# Side-chain changes in a minibinder against ribosomal protein bS6

The surface that the binder covered ran along the exposed edge of a β-sheet and spread onto neighbouring loops and helices, mixing hydrophobic side chains with charged ones. It belonged to the small ribosomal subunit protein bS6 from Alphaproteobacteria, and the binder was a miniprotein of 93 residues.

Target sequence: MYYENVFIFSGQLSQKSADDKLEESLEVIKKSGGKILKKESWGLRDLAYKIKKNSKGYYYMINCECKSSAFEEFHTKVKQDLSFLRFLNIKIKEVNKEASMLSESSEK

Starting binder sequence: GLVLRLKLRNPARALMFLLATQQIVEGASAEFEDEDGNVWELTAEQMDELREALRESDVFDVEVDEEDPNKFRAIWTDANGNERVLTVRRVPQ

Here is the predicted structure of the unmutated complex.
Amino acid sequence: MYYENVFIFSGQLSQKSADDKLEESLEVIKKSGGKILKKESWGLRDLAYKIKKNSKGYYYMINCECKSSAFEEFHTKVKQDLSFLRFLNIKIKEVNKEASMLSESSEK
Amino acid sequence: GLVLRLKLRNPARALMFLLATQQIVEGASAEFEDEDGNVWELTAEQMDELREALRESDVFDVEVDEEDPNKFRAIWTDANGNERVLTVRRVPQ
């Protein structure tokens, strides 16, 4: 199964600490037998509204091949770790070469 | 009302990025056009539900229905611990 994941970590972290948190999250996926296929950093970005009193977050996008059970730990981390702001996950049929959506303008 | 329009290969991915960027504006609906020209719709009412969901939940799963290619779902747990589901449908044409 192929998945696209977005991780958002507290903007109060240093860049290095945010990168370390991402690598920690990737190890969770690998430990579950998953394979990391693509990794993008979308940078430190303003949040449209605060999450856990944070006005900014570090955004990462990860494509992986794994079982959906690999993501259960992230559901827990979001509830228990104040620096783990948001986790979004989607099953995809193919790993795609699209550039980050956040590097393209979204229009209203 | 305002209509948010996105062109992407995968409309479920468009929803995921909409949620991630918090681009859910009050009173707006959204349309996602896929690579084949199919249109997928979030009504203003559904956008309002997602806006409230973003305030109550920090985890969203988006699932494609393996048995019905005309829909996908956003799934989250609300503040009371209840599972919520919102279904996004392809506009018939």
């Amino acid at each position: 199964m192929y998945y696209e994941n977005v991780f958002i970590f507290s903007g109060q972290l240093s860049q290095k600490s945010a990168d370390d948190k991402l690598e920690e999250s990737l190890e969770v996926i690998k430990k579950s037998g998953g394979k990391i296929l693509k990794k993008e950093s979308w940078g430190l970005r303003d949040l449209a509204y605060k999450i856990k009193k944070n006005s900014k977050g570090y955004y990462y996008m990860i494509n992986c091949e794994c079982k959906s059970s690999a993501f259960e730990e992230f559901h827990t981390k979001v509830k228990q770790d104040l620096s783990f702001l948001r986790f979004l996950n989607i099953k995809i049929k193919e790993v795609n070469k699209e550039a980050s959506m956040l590097s393209e303008s979204s229009e209203k | 009302g305002l209509v948010l329009r996105l062109k992407l290969r995968n409309p479920a991915r468009a929803l995921m990025f909409l949620l991630a960027t918090q681009q859910i504006v009050e009173g707006a609906s959204a349309e996602f056009e896929d690579e084949d020209g199919n249109v997928w719709e979030l009504t203003a009412e559904q956008m309002d539900e997602l806006r409230e969901a973003l305030r109550e939940s920090d985890v969203f799963d988006v699932e494609v229905d393996e048995e019905d290619p005309n829909k996908f779902r956003a799934i989250w747990t609300d503040a009371n611990g209840n599972e919520r589901v919102l279904t996004v449908r392809r506009v018939p044409q």

The binder's fourth strand and the loop before it paired with the target's edge strand at Phe87 and Asn89. Its first helix lay across target Leu88 and Ile90, and the following loop reached target Leu47, Ala48 and Tyr49. Each round altered the parent, meaning the best design up to that point. All structures and outcomes described here came from computation, with nothing measured in the laboratory.

## Round 1: aspartate 61 to threonine

Changing aspartate 61 to threonine, in the binder's fourth strand, was predicted to boost binding greatly. The aspartate had only grazed target His75 and Asn89, whereas the threonine formed a hydrogen bond to Asn89. Threonine is neutral and β-branched, which probably suited a paired strand better than a charge with no firm partner.

The binder's first helix also shifted its contacts: Arg13 gained a salt bridge to target Glu104 and Met16 reached target Val6, while Ala12, Leu19 and Thr21 lost packing. This variant became the parent.

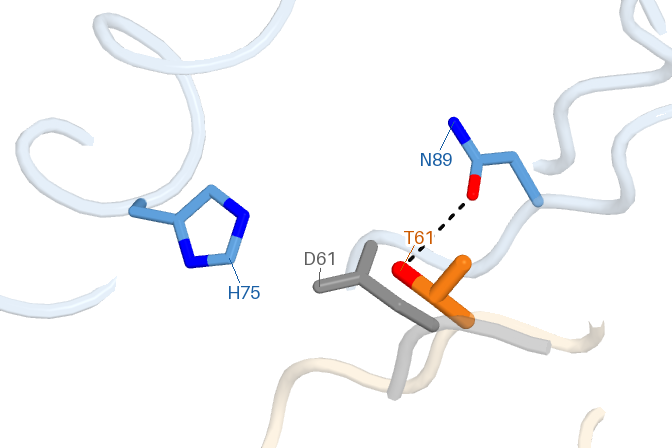
Aspartate 61 to threonine, with the old side chain in gray, the new one in orange, and target His75 and Asn89 in blue. Dashes in these pictures mark polar contacts in a single prediction; the text follows the consensus of the predictions, so the two can differ.

## Round 2: leucine 8 to phenylalanine

In the binder's first strand, leucine 8 to phenylalanine gave a predicted boost to binding. Leucine had scarcely reached target Glu104, but the ring rested against Met101, Glu104 and Ser105 near the target's C-terminus. Alongside it, binder Lys7 met target Lys108, and binder Arg9 gained a backbone hydrogen bond to Glu104. The larger side chain seemed to close a gap between the proteins, and it was carried forward.

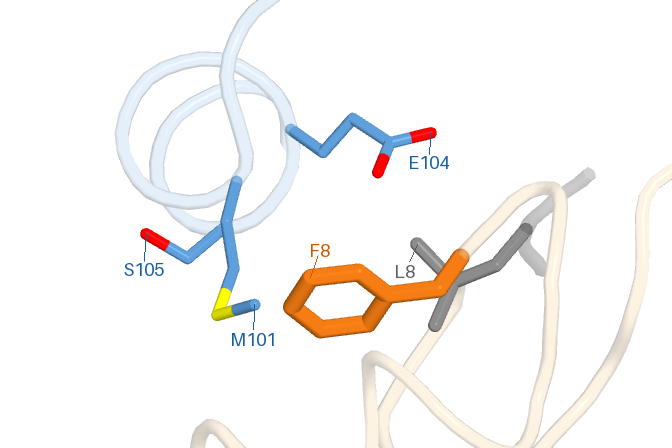
Leucine 8 to phenylalanine, beside target Met101, Glu104 and Ser105.

## Round 3: arginine 9 to lysine

Predicted binding was about the same after the loop change of arginine 9 to lysine. Lysine kept the salt bridge to target Glu98 and the backbone hydrogen bond to target Glu104, giving up a hydrogen bond to target Asn96. Either positive side chain apparently sufficed, and the parent kept its arginine.

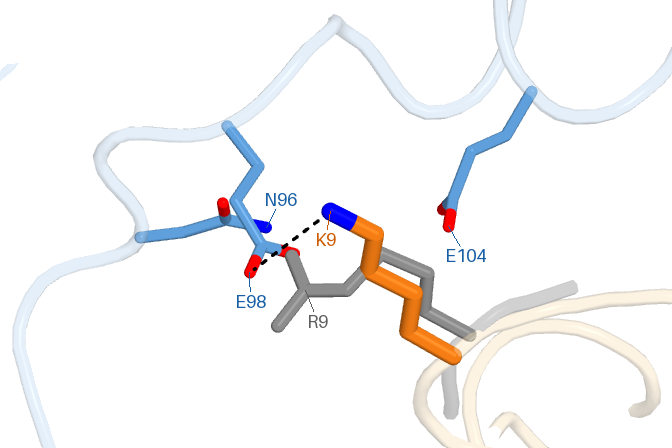
Arginine 9 to lysine, with target Asn96, Glu98 and Glu104.

## Round 4: phenylalanine 8 to asparagine and glutamine 22 to methionine

Together, phenylalanine 8 to asparagine and glutamine 22 to methionine were predicted to diminish binding sharply. The small, polar asparagine had no lasting contact with the target, and the neighbouring contacts that had arrived with the ring disappeared. In the loop after the binder's first helix, methionine lay against target Ala48, Tyr49 and Ile51 but could not reproduce glutamine's hydrogen bonds to the backbone of Ala48 and Tyr49. Either loss could have been costly, and neither change was kept.

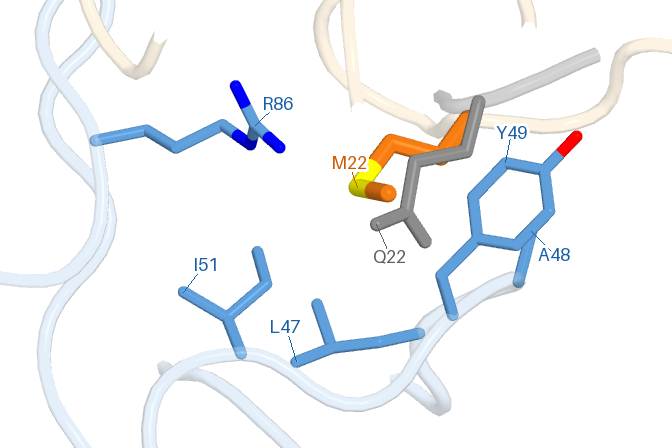
Glutamine 22 to methionine, with target Leu47, Ala48, Tyr49 and Ile51.

## Round 5: leucine 54 to phenylalanine

A change in the binder's second helix, leucine 54 to phenylalanine, greatly diminished predicted binding. Leucine had nestled against target Tyr49 and Arg86, with a backbone hydrogen bond to the latter. Phenylalanine still touched Arg86 but lost both Tyr49 and the hydrogen bond, suggesting that the rigid ring fitted this niche poorly. Leucine stayed.

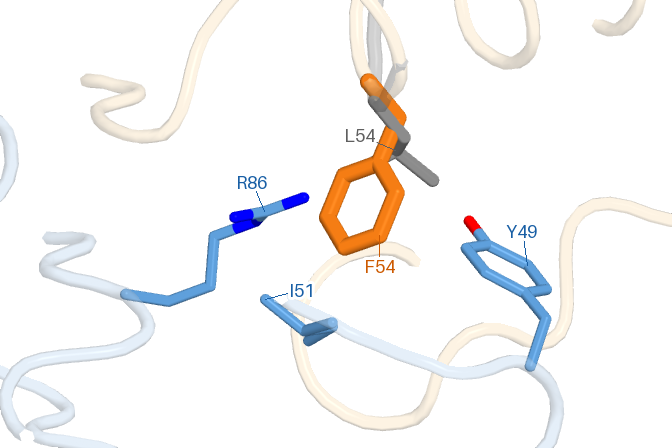
Leucine 54 to phenylalanine, near target Tyr49, Ile51 and Arg86.

## Round 6: phenylalanine 60 to leucine and valine 62 to tyrosine

Combining phenylalanine 60 to leucine with valine 62 to tyrosine was predicted to diminish binding severely. In the parent, these fourth-strand residues paired with the backbone of target Phe87, Asn89 and Lys91, while their side chains covered target Leu88 and Ile90. The variant could not be placed reliably on the target, so its contacts were unknown. Shrinking one side chain while enlarging the other may have upset the pairing. The parent was retained.

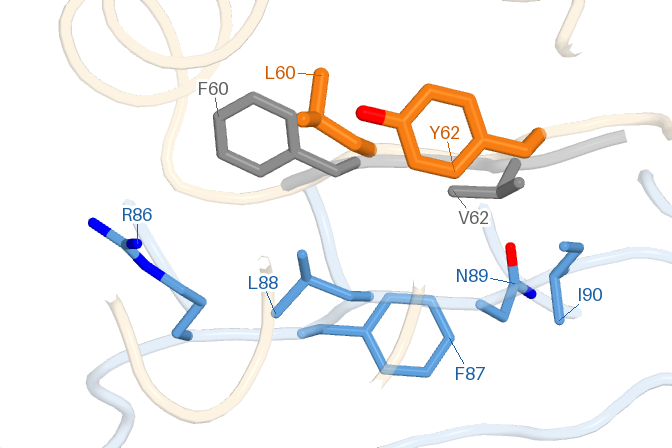
Phenylalanine 60 to leucine and valine 62 to tyrosine, along target Arg86 to Ile90.

## Round 7: phenylalanine 8 to isoleucine and phenylalanine 60 to aspartate

Modelled binding fell steeply with phenylalanine 8 to isoleucine and phenylalanine 60 to aspartate. No dependable arrangement of the complex emerged. The changes removed the rings that had met the target's C-terminal segment and its Leu88, and a carboxylate beside that leucine would probably be unfavorable. The share of each change could not be separated, and both were dropped.

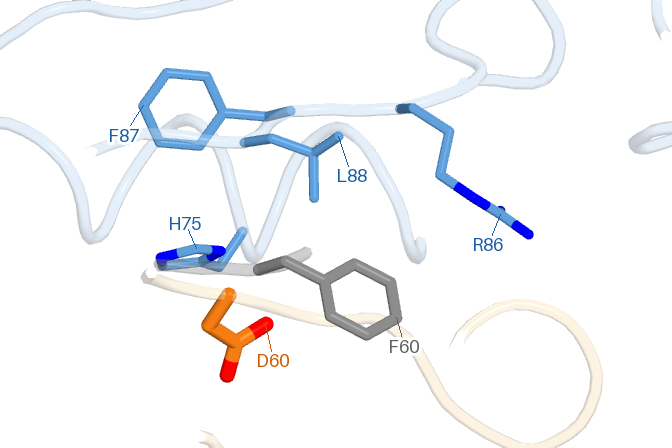
Phenylalanine 60 to aspartate, with target His75, Arg86, Phe87 and Leu88.

## Round 8: leucine 54 to phenylalanine and glutamate 63 to arginine

Pairing leucine 54 to phenylalanine with glutamate 63 to arginine was predicted to diminish binding greatly. The binder's position on the target became uncertain. Its Glu63, in the fourth strand, had brushed target Lys91, so an arginine there might have met charge repulsion. However, phenylalanine 54 had already been very damaging alone, which left the arginine's role unresolved. The parent stood.

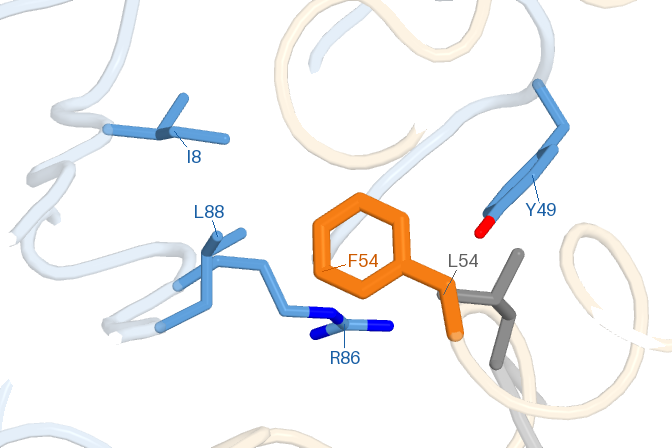
Leucine 54 to phenylalanine, among target Ile8, Tyr49, Arg86 and Leu88.

## Round 9: valine 64 to glutamine

Further along the fourth strand, valine 64 to glutamine strongly diminished predicted binding. Valine had made no persistent contact with the target, and glutamine only skimmed target Lys93, so the local contacts did not explain the result. Elsewhere, binder Arg9 lost its backbone hydrogen bond to target Glu104 and binder Phe17 left target Met101, hinting at an indirect effect on how the binder sat. The change was set aside.

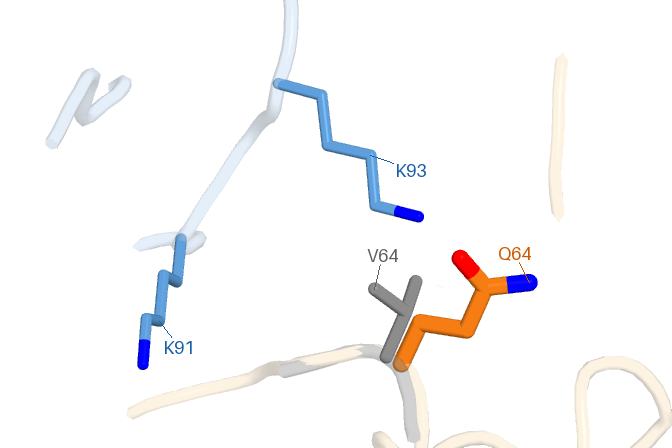
Valine 64 to glutamine, near target Lys91 and Lys93.

## Round 10: valine 62 to isoleucine and valine 64 to proline

Combining valine 62 to isoleucine with valine 64 to proline was predicted to boost binding. Isoleucine preserved the backbone pairing with target Asn89 and Lys91 and the packing against target Ile90. Proline added a contact with Lys91, and binder Leu19 returned to target Leu88. Extra hydrophobic bulk at 62 or a stiffer backbone at 64 could have helped, but neither change was tried alone. Both entered the parent.

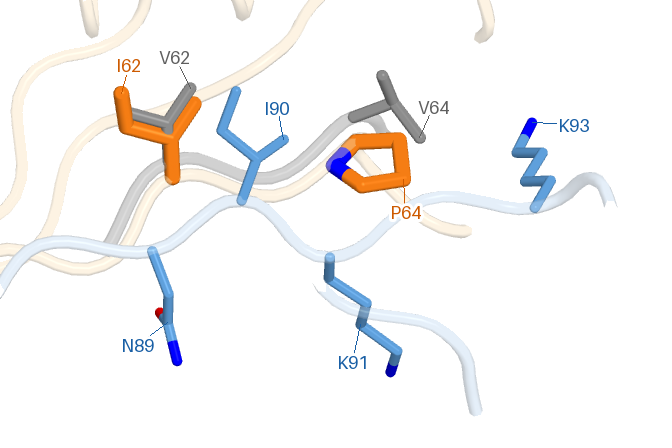
Valine 62 to isoleucine and valine 64 to proline, with target Asn89, Ile90, Lys91 and Lys93.

## Round 11: phenylalanine 60 to isoleucine

The single change of phenylalanine 60 to isoleucine was expected to diminish binding. Isoleucine maintained the backbone bonds to target Phe87 and Asn89 and still touched target Leu88, but binder Leu19 lost its hold on that leucine. A broad aromatic side chain may have supported the packing between binder strand, binder helix and target better than a smaller branched one. Phenylalanine remained.

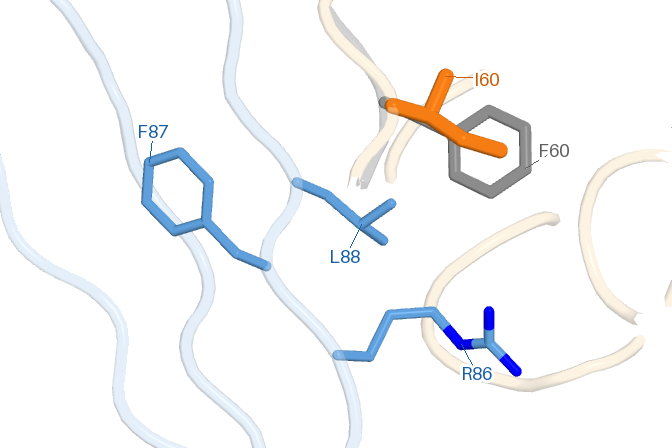
Phenylalanine 60 to isoleucine, beside target Arg86, Phe87 and Leu88.

## Round 12: valine 59 to aspartate

With valine 59 to aspartate, at the start of the fourth strand, predicted binding was much diminished. Valine had occupied a largely nonpolar patch formed by target His75, Val78 and Phe87. Aspartate hydrogen-bonded to His75 but lost Val78, and neighbouring binder Asp58 lost its packing and salt bridge with target Arg86. The new bond probably could not repay the cost of drawing a charge out of water, and the change was discarded.

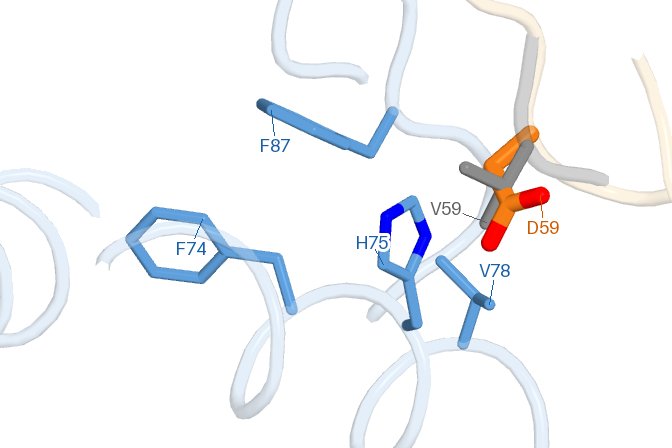
Valine 59 to aspartate, with target Phe74, His75, Val78 and Phe87.

## Round 13: methionine 16 to tryptophan

In the binder's first helix, methionine 16 to tryptophan was predicted to diminish binding by a wide margin. Methionine had threaded among target Val6, Leu88, Asn89, Ile90 and Met101. Tryptophan reached target Trp42 and Met61 but gave up Leu88 and Met101, while binder Ala12 and Arg13 lost contacts with target Ile90 and Ala99, respectively. The bulky indole seemed to unseat the helix, and the parent kept methionine.

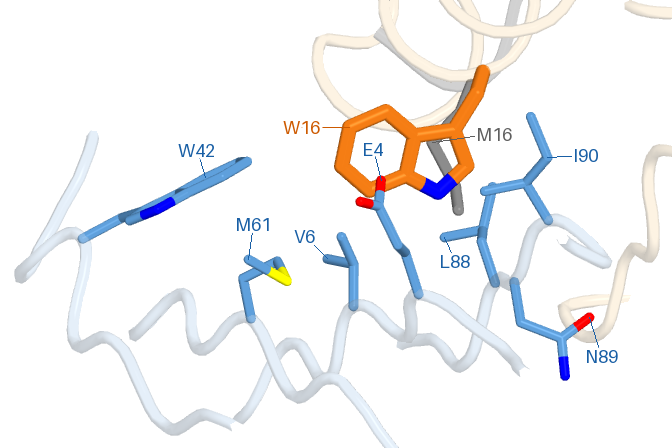
Methionine 16 to tryptophan, amid target Val6, Trp42, Met61, Leu88 and Ile90.

## Round 14: aspartate 58 to glutamate

Changing aspartate 58 to glutamate, in the loop before the fourth strand, left predicted binding essentially level. Glutamate kept the backbone bond to target Phe87 and the contacts with target Val78 and Arg86. It lost the salt bridge to Arg86 but reached target Leu85, and binder Ser57 gained a backbone hydrogen bond to Arg86. These exchanges may have cancelled out. Aspartate was retained.

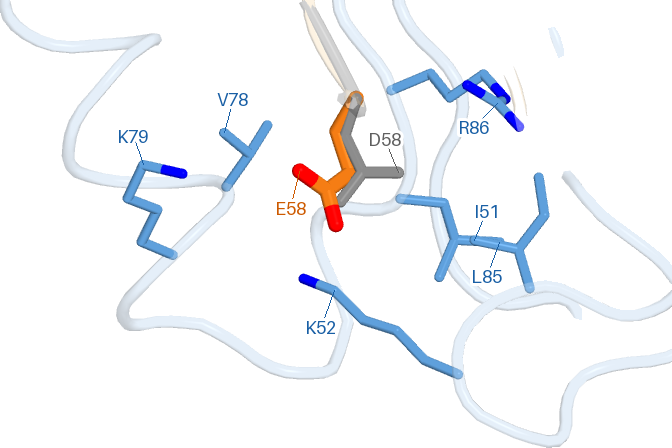
Aspartate 58 to glutamate, near target Val78, Leu85 and Arg86.

## Round 15: phenylalanine 17 to leucine

Phenylalanine 17 to leucine, in the first helix, was predicted neither to boost nor to diminish binding appreciably. The ring had leaned on target Ser105, whereas leucine made only glancing contact with target Trp42, Met101, Leu102 and Ser105. The ring's contact therefore appeared to contribute little. The parent was unchanged.

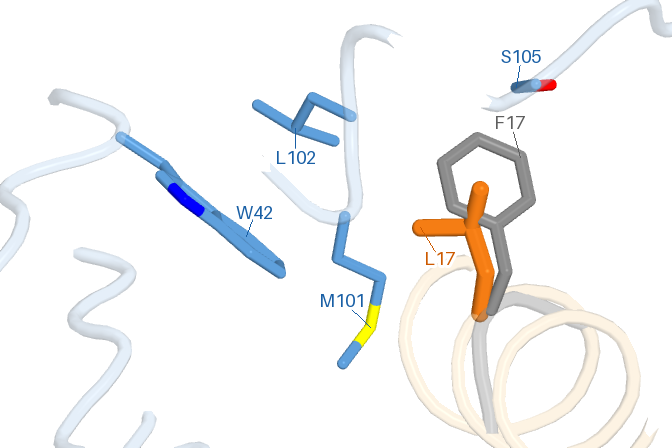
Phenylalanine 17 to leucine, with target Trp42, Met101, Leu102 and Ser105.

## Round 16: phenylalanine 60 to tryptophan

Changing phenylalanine 60 to tryptophan made little difference to computed binding. Tryptophan preserved the backbone pairing with target Phe87 and Asn89 and covered target Leu88, although binder Val59 slipped off Phe87. Compared with the isoleucine result, this suggested that the site preferred a large aromatic side chain and had room for either. Phenylalanine stayed in the parent.

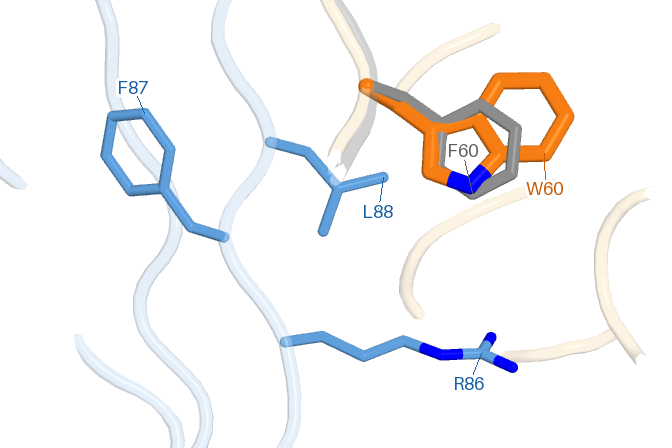
Phenylalanine 60 to tryptophan, beside target Arg86, Phe87 and Leu88.

## Round 17: methionine 16 to arginine

Methionine 16 to arginine diminished predicted binding. Arginine formed a salt bridge with target Glu4 and hydrogen bonds to target Ser100 and the Met101 backbone, but it left target Leu88 and Asn89. As with tryptophan, binder Ala12 lost target Ile90 and binder Arg13 lost target Ala99. The added polar bonds apparently did not make up for methionine's hydrophobic fit, and the change was not adopted.

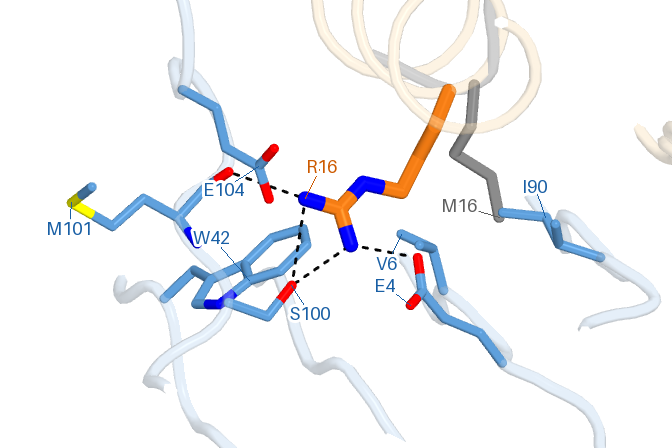
Methionine 16 to arginine, with target Glu4, Val6, Trp42, Ile90, Ser100 and Met101.

## The resulting design

The best design overall came from round 10 and was predicted to bind far better than the start. It carried leucine 8 to phenylalanine, aspartate 61 to threonine, valine 62 to isoleucine and valine 64 to proline, and its interface was modelled with confidence.

Final binder sequence: GLVLRLKFRNPARALMFLLATQQIVEGASAEFEDEDGNVWELTAEQMDELREALRESDVFTIEPDEEDPNKFRAIWTDANGNERVLTVRRVPQ

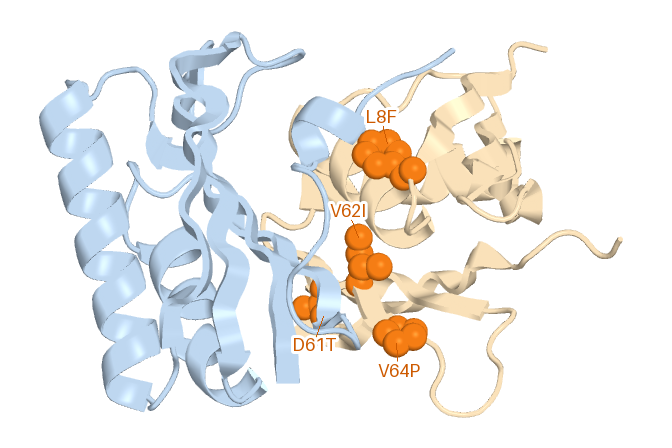
The whole final complex, with the target in pale blue, the binder in pale orange, and side chains that differ from the start as orange spheres.

## What this target wants from a binder

The predictions favored a binder strand paired with target Phe87, Asn89 and Lys91. Along that strand they favored nonpolar valine at 59, an aromatic ring at 60 over target Leu88, and threonine at 61 to hydrogen-bond with Asn89. Isoleucine 62 and proline 64 were favored as a pair.

Around the strand, the preferred binder residues were flexible, hydrophobic methionine at 16, leucine at 54 against target Tyr49 and Arg86, and phenylalanine at 8 against the target's C-terminal segment. Binder Gln22 bonded to a target loop, though its value was never isolated. Conservative changes were tolerated at 9, 17 and 58.

The predictions disfavored aspartate at 59 or 61, glutamine at 64, isoleucine at 60, bulky rings at 16 or 54, and arginine at 16. At both 16 and 59, a well-fitted hydrophobic side chain was predicted to bind better than a charged one that made new polar bonds.